# A nanobody against a Pif1-like 2B domain protein

The surface this nanobody covers is a patch of β-strands and neighbouring loops, where exposed valines, isoleucines and leucines lie among glutamates and lysines. It belongs to the DNA helicase Pif1-like 2B domain-containing protein of *Araneus ventricosus*. All structures and binding changes described here are computed predictions, not measurements.

Target sequence: MIPATLIEYRSFDTVVDADEAVNLPPEFLKSLDRAALPTHRLTLKTGCPIILLRNLYPTKLCNGTRLYVRKTLSIVIETTILTGKGKGETVVIPQIPLMPMDLPFNFKRLQLLVRLAFPITINKS

Starting nanobody: DVQLVESGGGLVQAGGSLRVSCAASGRTFDLIVMGWFRQAPGKEREFVAAIIVITGSTYYADSVKGRFTISRDSAKNTVYLQMNSLKPEDTAVYYCAAQYLAYAVTVRTDGKYSYWGQGTQVTVSS

Predicted complex (target, then binder):
């Protein structure tokens, strides 16, 4: 049994238009919670099922592709594809820039373009 | 951009050993994966082995698992493929390939590697 260690991947956000920077403070960007936007603080561990949020390689790595986290490191994850044409293949995924197109302002988020398939229970006493 | 140069190919008897090398030069600091593919005459290029630069994790084709070992010398930016217990079926041109950190890579897929060397011939006689 491999020990499961929680690793947190924090996003790095940059404002595209310098004129808008004063109206887009980092705390606001970090607080954004949208289904298609990878979260600012993404916590993963080995064994987590995750879902791809963008098309990265259309035949095998599509939006909605399910993956299994095999290994977590500081800036990459090693995964196995669980669904579709690429099932069983190993994929290395780094943090990748994303510019959301459904907001009235522009910024780039450098993050793993995935979400957890199931919520991780947080013990809050 | 990275440049890749293979060396160490040659003729070897079945059951023998050979080590091929891939020297990387140019922009090397942000590579995510380096790997080996091979192509025999009349056949499609096939995956042999890969190493994830940052993690050191290694992956092998089933046909070479247990016989081939991929390793990396980060100081020299060089990847090695140690080939033991060679068979005539291992005869091929061996290509070194690489990809940068900015891309998600299906490790066994040659189309996901953007940079390739010119190849080194390995011939295994019976």
């Amino acid at each position: 049994m491999i020990p499961a260690t929680l690793i947190e991947y924090r996003s790095f956000d940059t404002v595209v238009d310098a004129d808008e920077a004063v109206n887009l403070p980092p705390e606001f960007l970090k607080s954004l919670d949208r289904a298609a936007l990878p979260t600012h603080r993404l916590t993963l561990k080995t064994g987590c099922p995750i879902i791809l949020l963008r098309n990265l390689y259309p035949t095998k790595l599509c939006n909605g592709t399910r993956l299994y986290v095999r290994k977590t490191l500081s800036i990459v994850i090693e995964t196995t594809i669980l669904t579709g044409k690429g099932k069983g293949e190993t994929v290395v995924i780094p943090q990748i820039p994303l510019m959301p197109m459904d907001l009235p302002f522009n910024f780039k988020r450098l993050q793993l373009l995935v979400r957890l398939a199931f919520p991780i229970t947080i013990n809050k006493s | 951009d990275v440049q890749l140069v293979e060396s160490g190919g040659g003729l070897v008897q079945a059951g023998g050993s050979l080590r091929v090398s891939c020297a990387a030069s140019g922009r090397t600091f942000d590579l995510i994966v380096m790997g080996w593919f091979r192509q025999a005459p009349g056949k499609e290029r096939e995956f042999v082995a890969a190493i994830i630069v940052i993690t050191g994790s290694t992956y092998y084709a089933d046909s070479v698992k247990g016989r081939f070992t991929i390793s990396r010398d980060s100081a020299k930016n060089t990847v090695y493929l140690q080939m033991n217990s060679l068979k005539p079926e291992d005869t091929a041109v061996y290509y070194c390939a690489a990809q940068y950190l900015a891309y998600a890579v299906t490790v066994r897929t040659d189309g996901k590697y953007s940079y390739w060397g010119q190849g080194t011939q390995v011939t295994v006689s019976s």

Residues are numbered sequentially along each chain, not by an antibody scheme. Each trial mutates the best design so far, and its mutations carry forward only where stated.

## The target strands around T90 and E78

Trial 1 makes V107T in the binder's CDR3. V107 rests against target T90, and their backbones hydrogen-bond. Against the starting design, the variant loses heavily on predicted affinity. No reliable bound structure emerges, so the reason is an inference: threonine has nearly the shape of valine, which suggests that a hydroxyl is a poor substitute for a methyl here.

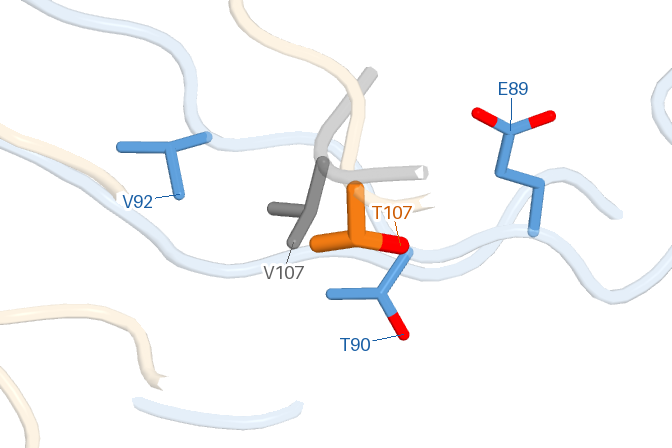
V107T near target E89, T90 and V92, with the old side chain gray, the new one orange and target residues blue. The close-ups each come from a single predicted structure, whose polar contacts are dashed; the description keeps to bonds found in a majority of the models.

Trial 2 makes T55W in CDR2, where the threonine touches target L73 and E78 and hydrogen-bonds to the latter. The short version: likely worse binding. The variant's position on the target is uncertain, but tryptophan removes the hydroxyl and may be too bulky for the space.

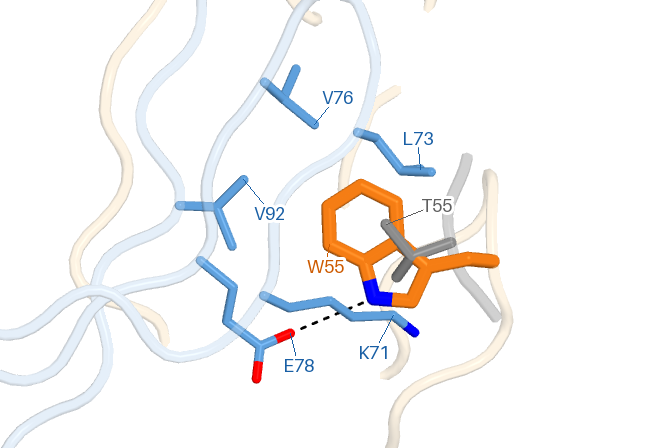
T55W beside target K71, L73, V76 and E78.

Trial 3 combines S57Y/K112R. Binder S57, in CDR2, hydrogen-bonds to target K71 and E78, while binder K112, in CDR3, lies against target Y57. Relative to the best design so far, predicted affinity is sharply lowered. There is no trustworthy structure to inspect. A tyrosine could crowd the serine's small polar site, though neither mutation can be blamed alone.

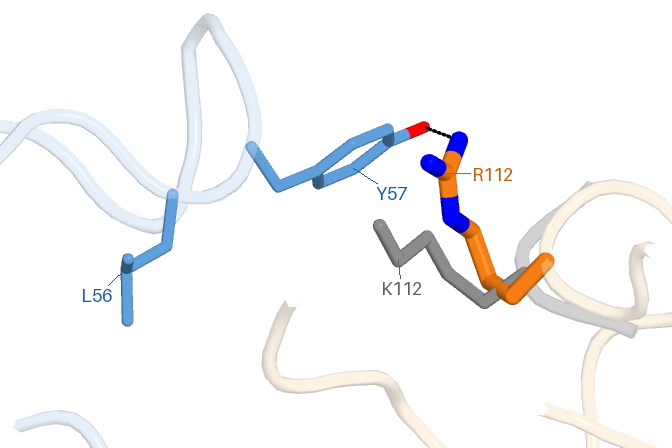
K112R with target L56 and Y57.

Trial 4 makes Y59F in CDR2. The binder's tyrosine leans on target T90 and offers its hydroxyl to target E78. The substitution is roughly neutral for computed affinity. Phenylalanine keeps the T90 contact without the hydrogen bond, so the hydroxyl seems to add little. The design keeps its tyrosine.

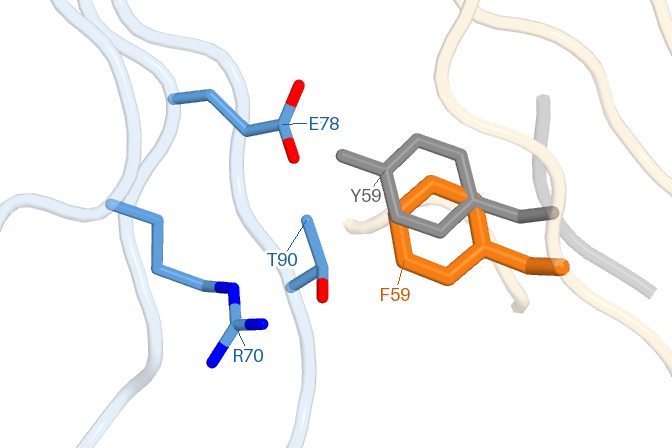
Y59F among target R70, E78 and T90.

Trial 5 makes I52S, changing a CDR2 isoleucine that sits against target V92. Probably, this leaves the nanobody binding far less tightly. The new contacts cannot be assigned with confidence, but a small polar serine would plausibly leave the hydrophobic valine poorly covered.

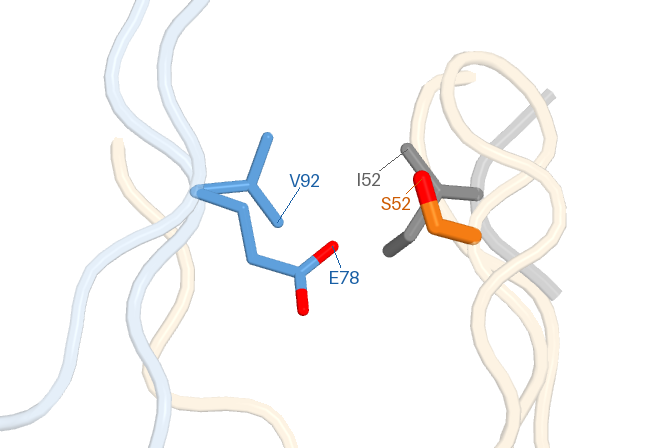
I52S next to target E78 and V92.

Trial 6 pairs T55E/Y59S. Both original binder residues hydrogen-bond to target E78, with T55 also meeting target L73 and Y59 meeting target T90. The result for modelled binding is a large loss relative to the best design so far. No dependable complex is predicted. The new glutamate may repel E78, and the serine lacks the ring that Y59F preserves; either or both could matter.

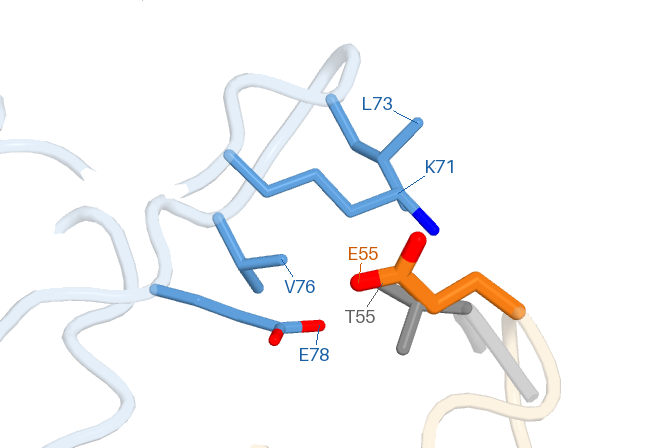
T55E, laid onto the earlier design's pose, with target K71, L73, V76 and E78.

## Around target E89 and K60

Trial 7 makes R108Q/T109R in CDR3. Binder R108 has no consistent partner on the target, and binder T109 hydrogen-bonds to target E89. Against the best design so far, still the starting one, the variant wins on predicted affinity.

Q108 now lies against target E89 and hydrogen-bonds to the backbone of target T90. R109 forms a salt bridge with E89, although it also approaches the positive charge of target K60, and binder T106 gains contact with E89 too. Fuller engagement of this glutamate may outweigh the repulsion, but the credit cannot be divided between the mutations. Both carry forward.

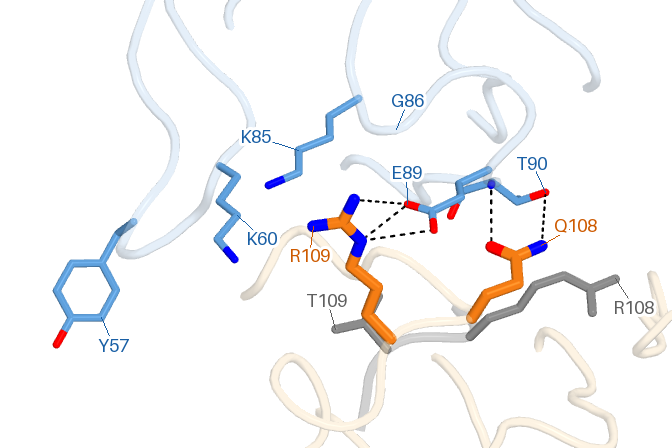
R108Q/T109R with target K60, K85, E89 and T90.

Trial 8 makes S57N/R109S, changing the binder serine that links target K71 and E78 and the arginine paired with target E89. In short, binding is likely worse. N57 touches and hydrogen-bonds to E78 but loses K71. S109 hydrogen-bonds to target K60 and E89 in place of the salt bridge, and binder T106 slips off target V91. Any of these losses could contribute, and the design retains S57 and R109.

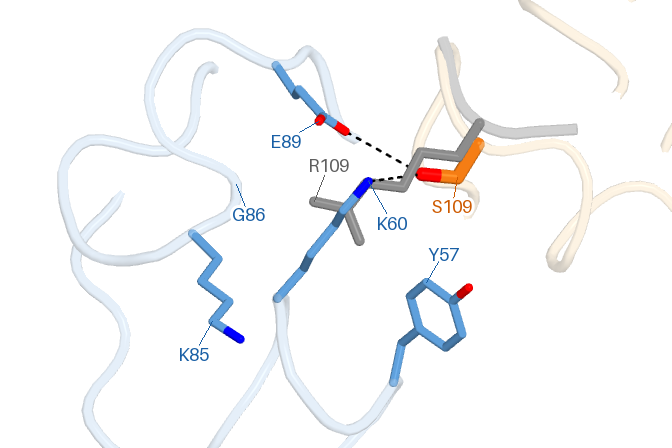
R109S near target K60, K85 and E89.

## The hydrophobic patch around target V92 and P94

Trial 9 makes I52V. In the current design, binder I52 contacts target E78 as well as V92. Relative to the best design so far, predicted affinity is neither appreciably raised nor lowered. Valine keeps the same partners. Read alongside I52S, this suggests that a branched hydrophobic side chain matters more than its exact length. I52 stays.

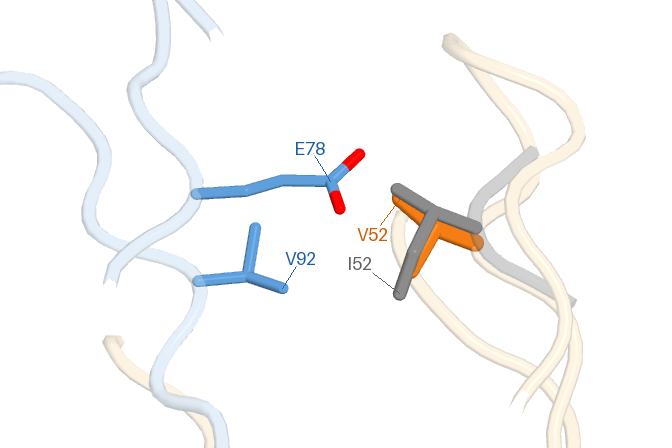
I52V beside target E78 and V92.

Trial 10 makes A102G in CDR3, where the alanine only grazes target P94. The substitution enhances computed affinity and carries forward. Glycine is just as marginal a neighbour of P94, and binder T106 loses its contact with target V91, so the contacts do not explain the gain. One possibility is that glycine lets the loop adopt a less strained backbone shape.

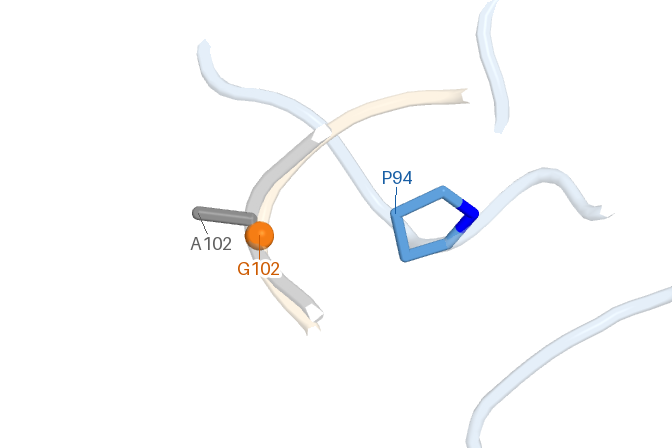
A102G with target P94.

Trial 11 combines I54L/V107S. Binder I54, in CDR2, nestles among target L73, I75 and V76, while binder V107 pairs with and covers target T90. Probably, these mutations leave the nanobody binding much less tightly. The bound arrangement is uncertain. The loss echoes V107T, another polar replacement there, but leucine's different branching at position 54 may also contribute.

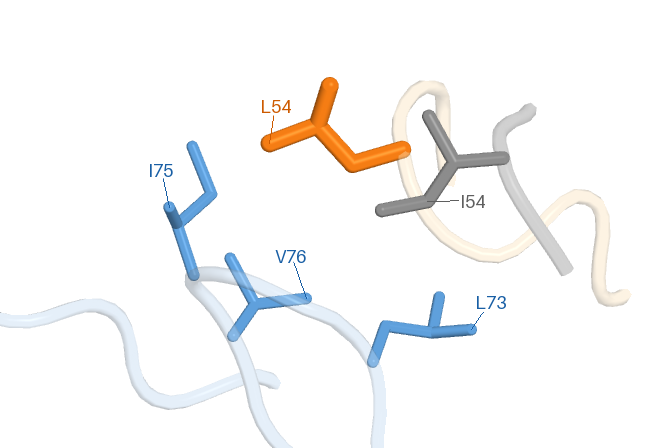
I54L among target L73, I75 and V76.

Trial 12 makes V105Y in CDR3. Binder V105 hydrogen-bonds to target V92 backbone to backbone, as neighbouring β-strands do. For predicted binding, the result is a large loss relative to the best design so far.

The tyrosine keeps that pairing and even adds packing against V92. However, binder A104 loses a backbone hydrogen bond to target Y57, and binder T106 loses contact with target E89. The large ring may displace the surrounding loop, a reminder to look beyond the mutated residue.

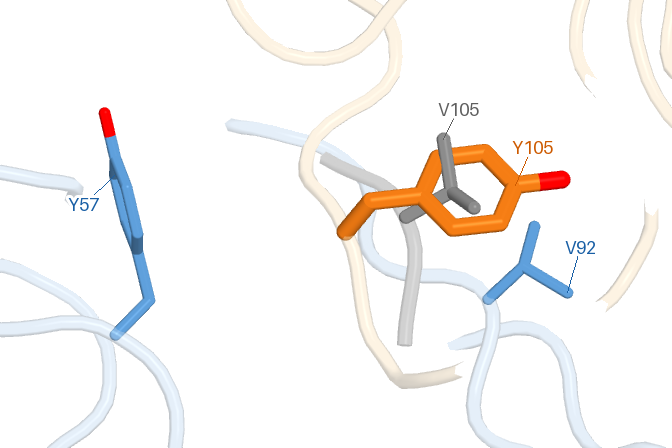
V105Y with target Y57 and V92.

Trial 13 makes I52P/G102P. Binder I52 sits against target E78 and V92, and binder G102 brushes target P94. Against the best design so far, the variant loses by a wide margin on predicted affinity. It cannot be placed reliably on the target. Proline restricts the backbone and removes its amide hydrogen, which could distort either CDR.

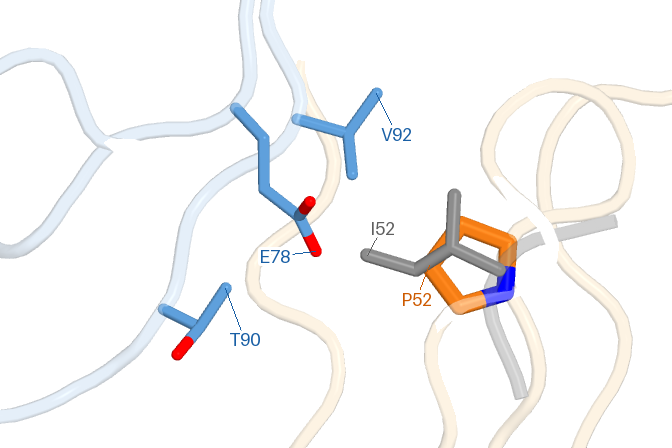
I52P near target E78, T90 and V92.

## The target loop around Y57 and T59

Trial 14 makes Y103K in CDR3, where the tyrosine has only glancing contact with target Y57, V92 and P94. The short version: likely no real change in binding. Lysine skims the same residues, suggesting that neither side chain contributes much to the interface. Y103 stays.

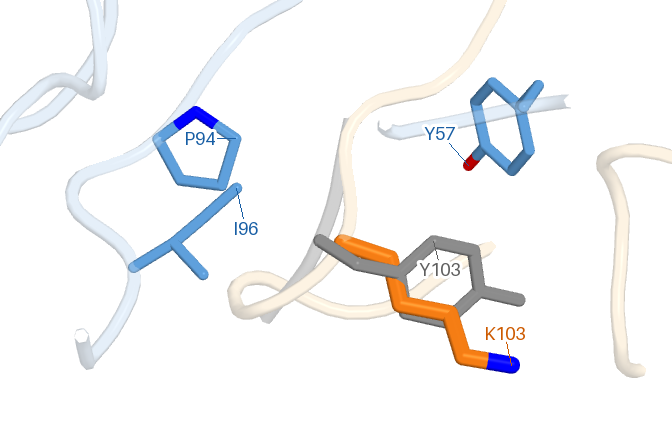
Y103K with target Y57, P94 and I96.

Trial 15 makes K112S, shortening the CDR3 side chain that lies against target Y57. Relative to the best design so far, predicted affinity is greatly raised, and the mutation is kept.

S112 hydrogen-bonds to target T59. Binder A104 now meets target L56, and binder T106 regains target V91. Some hydrogen bonds disappear, namely those from binder Y59 to target R70 and from the A104 backbone to target Y57. The small serine may let CDR3 settle more closely against this loop, and removing a positive charge from the neighbourhood of target K60 might also help.

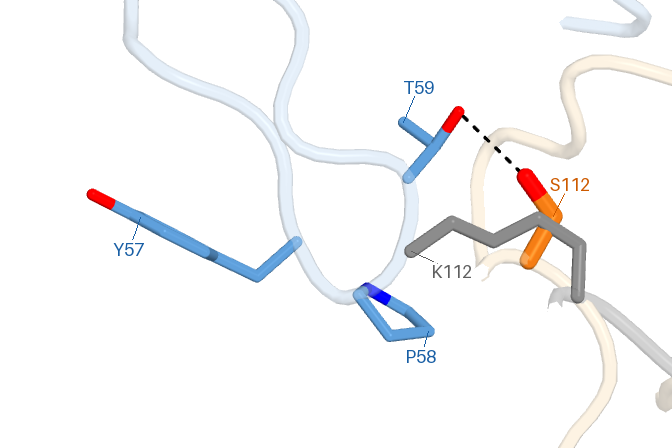
K112S beside target Y57, P58 and T59.

## The whole interface

The best design overall carries A102G/R108Q/T109R/K112S. It is predicted to bind far better than the starting nanobody, and its interface is modelled with confidence.

Final sequence: DVQLVESGGGLVQAGGSLRVSCAASGRTFDLIVMGWFRQAPGKEREFVAAIIVITGSTYYADSVKGRFTISRDSAKNTVYLQMNSLKPEDTAVYYCAAQYLGYAVTVQRDGSYSYWGQGTQVTVSS

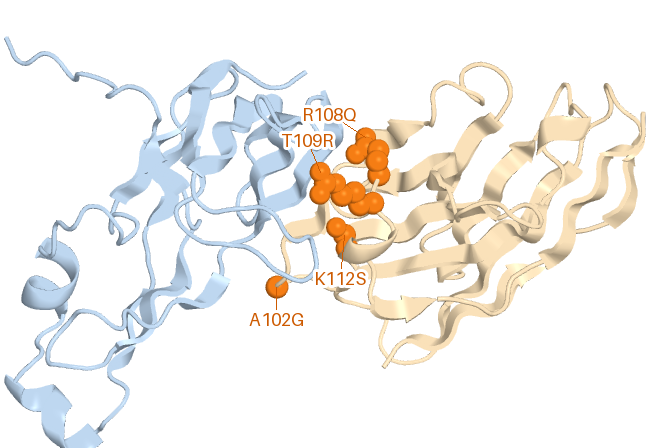
The final complex, with the target pale blue, the binder pale orange and the side chains that differ from the start as orange spheres.

The predictions favor a binder whose CDR3 pairs with the target's strand, V105 with target V92 and V107 with target T90, while T106 between them reaches target T59, E89 and V91. Valine is preferred to tyrosine at 105 and to threonine at 107. Further along, Q108 and R109 together suit target E89, and a small hydrogen-bonding serine at 112 suits target T59. Glycine is favored at binder position 102, while 103 accepts tyrosine or lysine.

In CDR2, the predictions favor isoleucine or valine at 52 over target V92, and tolerate either aromatic ring tried at 59 over target T90. They also support keeping I54 among the target's aliphatic residues, and small hydroxyl side chains at 55 and 57 beside target E78, although the evidence for 54 and 57 comes only from paired mutations.

The changes to avoid are polar side chains at binder positions 52 and 107 and bulky rings at 55 and 105. On less direct evidence, the predictions also disfavor a negative charge facing target E78 and prolines at binder positions 52 and 102.